Q: What is the target, and how does the starting design sit on it?

A: The target is NADH dehydrogenase [ubiquinone] 1 alpha subcomplex assembly factor 3 from Hyphomicrobiales, and the binder is a nanobody. All structures and outcomes here are model predictions, untested by experiment.

Target sequence: MADPASAPFLPRQVPIEGYSERFFHFAGMSHAGSILALPSGIRPWSVETFAQLTTSALAPILAEAKALDLLFIGTGRDPAHLPDLQKQALRAAGLRFELMPTPSATATYNVLLGEGRRVAAALIAY

Starting nanobody, numbered sequentially: DVQLVESGGGLVQPGGSLRLSCAASESIFRFYLMAWYRQGPGEQRELVAVILNSGMTDYADSVKGRFTISRDNAKNMVYLLMSNLRPEDTAVYYCNRSRKGPWGQGTQVTVSS

Predicted starting complex, target first:
Amino acid sequence: MADPASAPFLPRQVPIEGYSERFFHFAGMSHAGSILALPSGIRPWSVETFAQLTTSALAPILAEAKALDLLFIGTGRDPAHLPDLQKQALRAAGLRFELMPTPSATATYNVLLGEGRRVAAALIAY
Amino acid sequence: DVQLVESGGGLVQPGGSLRLSCAASESIFRFYLMAWYRQGPGEQRELVAVILNSGMTDYADSVKGRFTISRDNAKNMVYLLMSNLRPEDTAVYYCNRSRKGPWGQGTQVTVSS
């Protein structure tokens, strides 16, 4: 049974038109809080701080790994580094990933999505 | 505010080369993605090349193999080395960290015999 917090806002990826003050704007909607933009759609993400980014929090991303080549992780306000366990989980799934502050990750996702690249974004709101 | 200043454009013959420069007023650490775009007369602005802070690059198919994007983090500079230029490369070239602007003045590249 799907977790209500994991249910998609949209059944497909679209550009994230804006981000400010914990709100993401996409497809005429506004959402306060973290989001995942995966091949299957854009959905809320339970990770509200970088410390909460556990291997279990990666599960929805890992489930779609075969549909994507590159993951952008928006770390919130400040840059951060993944602990080894999370790196290993992503690498074991064959995912390349890049960490950057959330506004930068959002912009990077939009550019590469618009060029037809197989990308996803996991964006922590701050 | 972030200021992005493009330079290095000019008039060249087909088959010629140019090196475009983009100076950023802000520390490169804040520019995780940098890109070059171009806009020909009456056309929409199109992506030409991207470079991430990690060094990953990507190119539009129309320029792959002819253009090379690079960055110098110490100088807050991004470059576009354009080789084997063709008339269809004629455009105003812009650097930016997103598709939405704000945009600088750009630098004109004209390829004509």

The binder's CDR1 residues Y32 and L33, with framework L47, lie against a target helix bearing S104, T108, V111 and E115. In CDR2, L52, S54 and M56 reach the target's strand residues E98 and L70. Binder D58 forms a salt bridge with target R117, and R99 in CDR3 forms one with target E115.

Q: Binder L33 rests on target T108 and V111, V50 grazes V111 and L112, and S54 hydrogen-bonds to E98. Would L33E, V50I and S54L together hurt the binder's grip?

A: Yes, predicted binding weakens sharply, and no reliable pose emerges. Putting a charge against the helix and removing a hydrogen-bonding hydroxyl could both be costly, but the edits aren't separated.

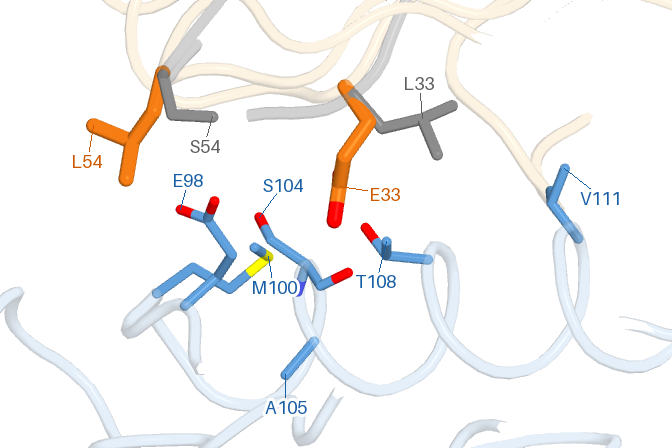
L33E and S54L laid onto the earlier pose near target E98, T108 and V111, with old side chains gray, new ones orange and target residues blue. Only one of the repeated predictions is pictured each time, with dashes for its possible hydrogen bonds; only those that persist from model to model count as bonds in the text.

Q: Binder L52 touches target E98 and T108, while R30 and N53 have no steady partner. Quick sanity check on R30G, L52F and N53K: gain, loss, or wash?

A: A large predicted gain, making this the parent sequence. F52 meets target F72, E98 and L112, while G30 and K53 remain unengaged. The pose shifts: binder M56 settles against target R96 and E98, and T57 makes a backbone hydrogen bond to R96, while L33 and L47 leave V111. The ring may fill a hydrophobic patch better, though this variant alone can't assign credit.

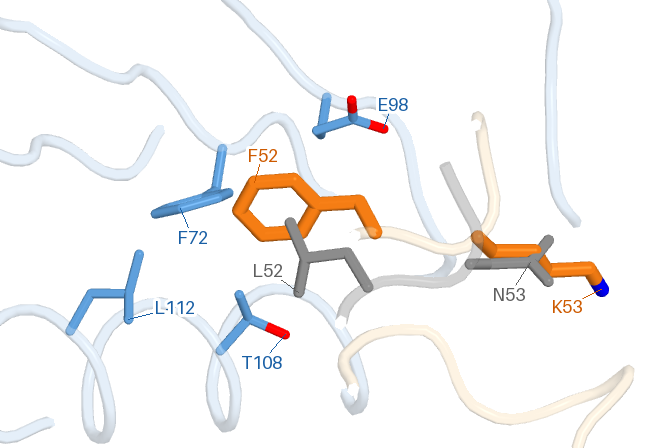
L52F and N53K, with target F72, E98, T108 and L112.

Q: Binder S54 bonds to target E98, D58 touches L70 and pairs with R96 and R117, and R99 pairs with E115. Do S54R, D58R and R99L damage binding?

A: They do; predicted binding suffers badly, with no dependable pose. R58 would face positive charges and L99 cannot form a salt bridge, so lost charge pairing is a plausible cause.

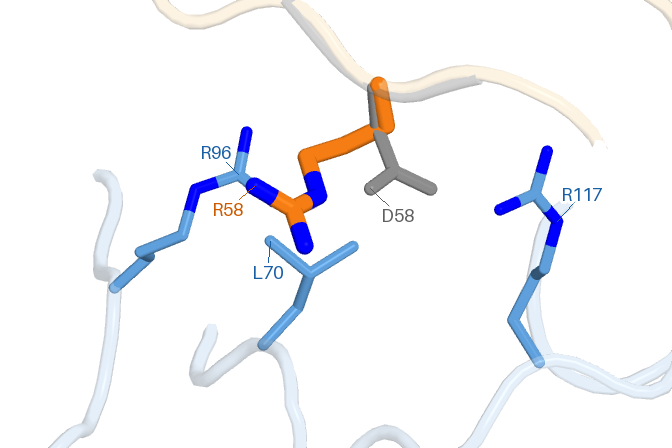
D58R laid onto the earlier pose, with target L70, R96 and R117.

Q: Binder M56 lies against target R96 and E98, T57's backbone bonds to R96, and R97 brushes V111. Do M56Y, T57Q and R97W improve or worsen binding?

A: They worsen it greatly in the prediction. Y56 touches target L70 and R96, but Q57 and W97 find no lasting partner, and binder D58 loses its bridge to R96. The added bulk may displace CDR2.

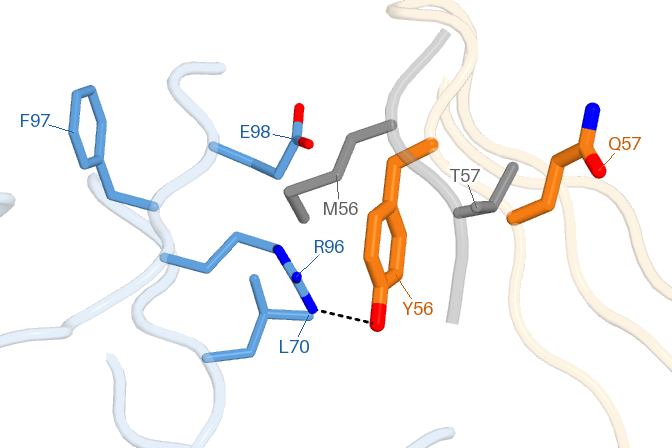
M56Y and T57Q, with target L70, R96, F97 and E98.

Q: Binder F52 contacts target F72, E98 and L112. Would F52A alone bind more weakly than the parent sequence, or more strongly?

A: Far more weakly, the model predicts, and it cannot place the binder with confidence. Alanine's methyl group presumably leaves the ring's space empty, suggesting that F52 anchors the interface.

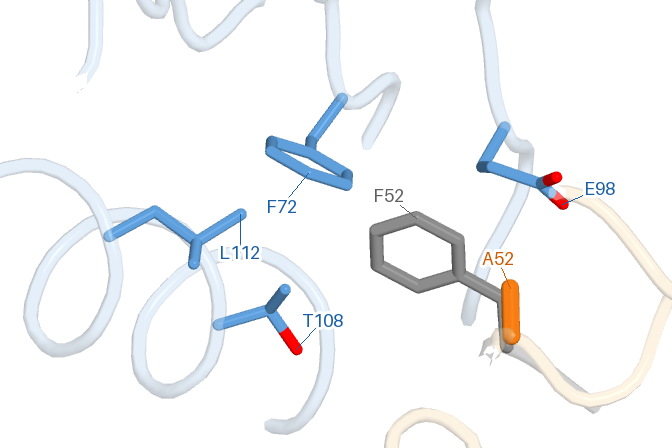
F52A, with target F72, E98, T108 and L112.

Q: Besides F52 on that patch, binder S98 skims target V111 and K100 has no stable contact. Could F52L, S98N and K100R weaken the interaction?

A: Yes, a large loss is expected. L52 touches target E98 and T108 but misses F72 and L112, and binder T57 loses its bond to R96. N98 and R100 add no contacts. Leucine seems too small, although the accompanying edits may contribute.

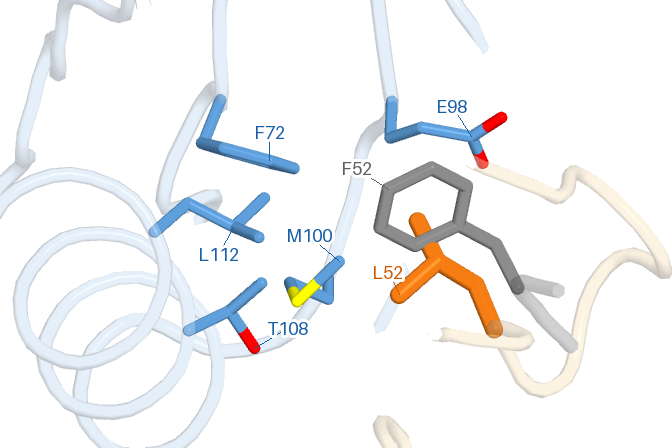
F52L, with target F72, E98, M100, T108 and L112.

Q: Would F52Y, adding only a hydroxyl to the ring that meets target F72, E98 and L112, hurt the grip?

A: Yes, the modelled grip is much weaker. Y52 keeps F72 and E98 and reaches L70, but loses L112. The hydroxyl may be hard to accommodate among these largely nonpolar neighbours, so an aromatic ring alone isn't enough.

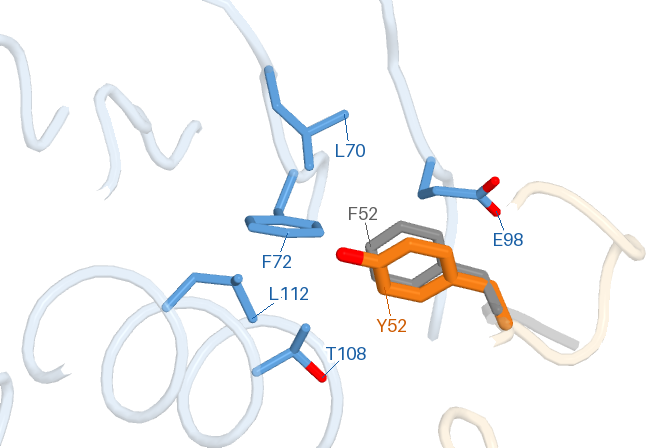
F52Y, with target L70, F72, E98, T108 and L112.

Q: Binder Y32 lies over target M100, P101 and S104. Is Y32L a gain, loss, or wash?

A: A large computed loss. L32 retains only S104, and new contacts from binder Y37 and R99 to target E115 don't compensate. Leucine probably cannot cover the surface that tyrosine's broad ring does.

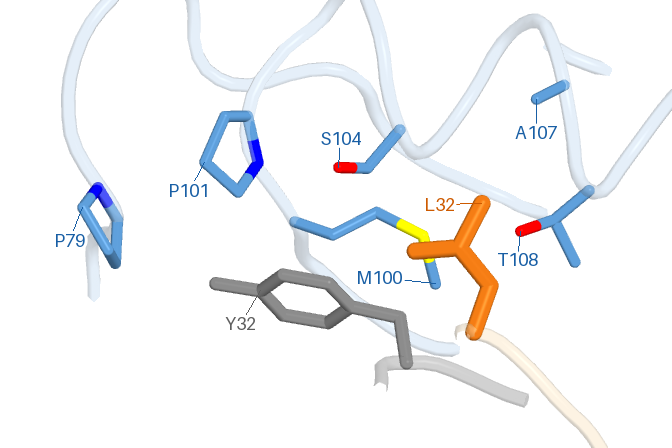
Y32L, with target residues including M100, P101 and S104.

Q: Does Y32R, replacing the same ring over target M100, P101 and S104, damage binding?

A: It does, severely, according to the prediction. R32 reaches M100 and S104 but not P101. Both replacements lose that proline, which suggests that a flat ring against it matters more than length.

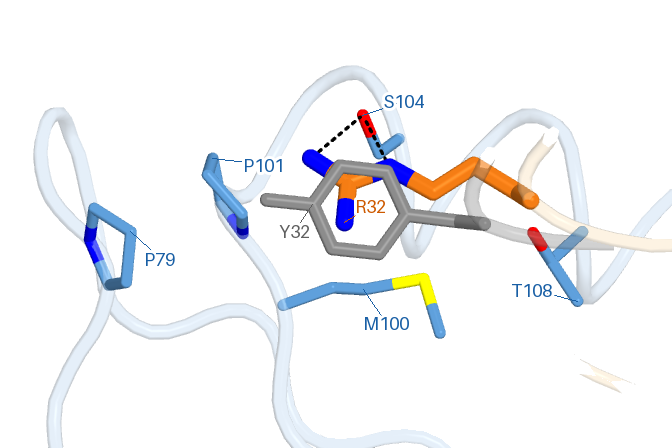
Y32R, with target residues including M100, P101 and S104.

Q: Binder V50 just reaches target L112, and R99 pairs with E115. Do V50L and R99D improve or worsen binding?

A: They are predicted to worsen it. L50 now presses against L112 while binder F52 loses that contact, and D99 merely grazes V111. The lost salt bridge, an acid near E115 and crowding of F52 are all possible causes.

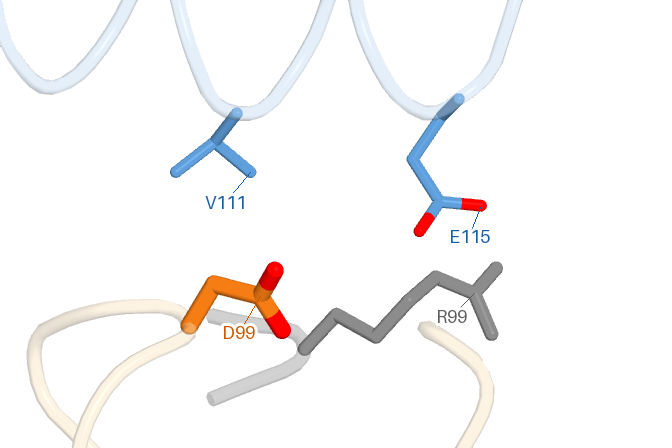
R99D, with target V111 and E115.

Q: Binder T57 bonds to target R96 through its backbone. Would T57P bind more weakly or more strongly?

A: More strongly, by the prediction, and it becomes the parent sequence. The backbone bond survives, binder F52 gains target L70, and S98 closes onto V111. Proline restricts the backbone and may hold CDR2 in a suitable shape.

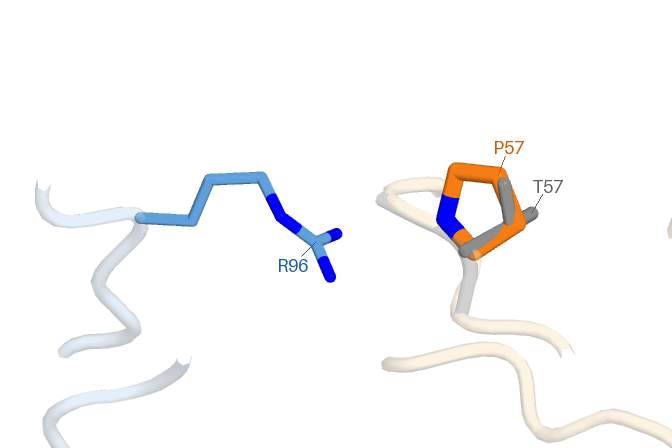
T57P, with target R96.

Q: Binder G30 has no steady contact, P57 bonds to target R96, and D58 touches L70 and pairs with R96 and R117. Could G30R, P57T and D58Y weaken the interaction?

A: Yes, the model expects a steep drop. R30 stays unengaged and T57 keeps the backbone bond. Y58 lies against target D69, L70 and R117 but forms no salt bridges. Packing may be a poor substitute for charge here, though two earlier edits are also undone.

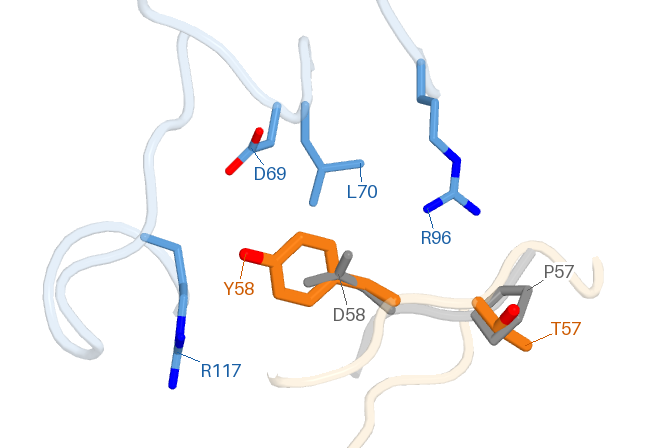
D58Y and P57T, with target D69, L70, R96 and R117.

Q: Binder L33 touches target L112, F52 sits among L70, F72, E98, T108 and L112, and R99 pairs with E115. Would L33M, F52H and R99K hurt the grip?

A: Yes, predicted binding falls heavily, leaving no trustworthy pose. Histidine is smaller and more polar than phenylalanine and probably suits the patch poorly, but the other edits could share the blame.

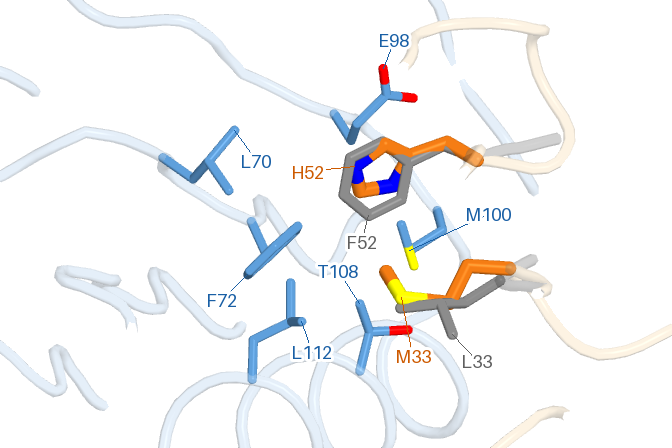
F52H and L33M laid onto the earlier pose, with target residues including F72, E98 and L112.

Q: With binder F52 in that patch and D58 paired with target R96 and R117, are F52L and D58V a gain, loss, or wash?

A: A large predicted loss. L52 keeps only target E98, and V58 touches L112 with no salt bridges. The hydrogen bonds from binder P57 to R96 and Y37 to E115 disappear too. Both edits are hydrophobic, but they likely supply neither the shape nor the charge required.

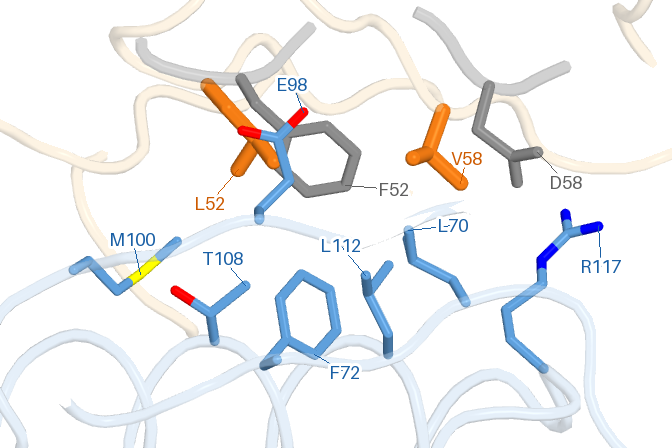
F52L and D58V, with target residues including F72, E98, L112 and R117.

Q: Neither binder F31 in CDR1 nor G101 in CDR3 has a steady target contact. Do F31I and G101S damage binding?

A: They don't; predicted binding improves, and both enter the parent sequence. Neither new residue engages the target, though binder R99 now nestles against E115 as well as pairing with it. The contacts don't clearly explain the gain.

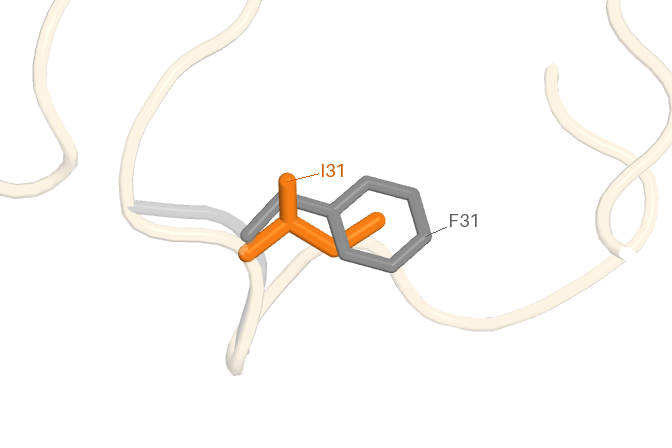
F31I, with no target residue close enough to be drawn.

Q: Binder P57 bonds to target R96, D58 pairs with R96 and R117, and R99 with E115. Do P57A, D58R and R99Y improve or worsen binding?

A: They worsen it drastically in the model, and no convincing pose remains. Reversing one charge, removing another and loosening the backbone could each contribute.

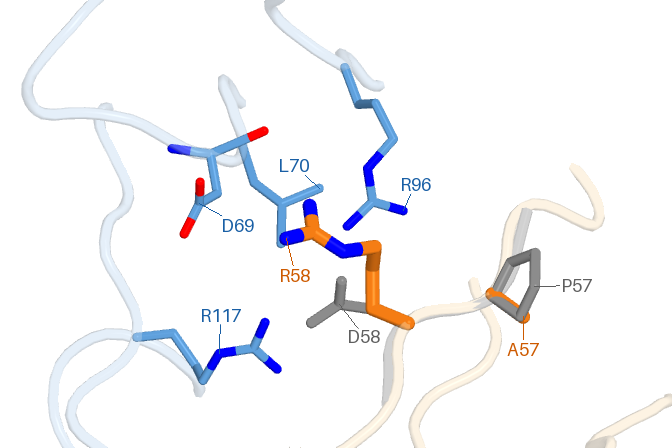
D58R and P57A laid onto the earlier pose, with target D69, L70, R96 and R117.

Q: Which design comes out best overall?

A: The one carrying R30G, F31I, L52F, N53K, T57P and G101S. It is predicted to bind far better than the start, with a confidently modelled interface.

Final sequence: DVQLVESGGGLVQPGGSLRLSCAASESIFGIYLMAWYRQGPGEQRELVAVIFKSGMPDYADSVKGRFTISRDNAKNMVYLLMSNLRPEDTAVYYCNRSRKSPWGQGTQVTVSS

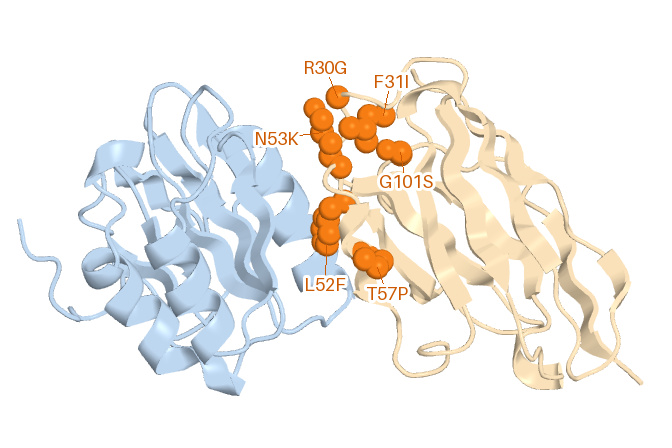
The final complex, with the target pale blue, the binder pale orange and side chains that differ from the start as orange spheres.

Q: What does this target want from a binder?

A: The predictions favor phenylalanine at binder position 52, among target L70, F72, E98, T108 and L112, and tyrosine at 32, over M100, P101 and S104. Proline at 57 is favored too, keeping the backbone bond to target R96. Single edits support these choices.

They also favor an acid at binder 58, facing target R96 and R117, and arginine at 99, facing E115, though these were only changed alongside other residues. Binder S54 and Y37 supply hydrogen bonds to target E98 and E115, while L33, L47, M56 and S98 complete the packing. The predictions argue against shrinking the ring at 52 or making it polar, swapping the ring at 32 for leucine or arginine, and removing or reversing the charges at 58 and 99.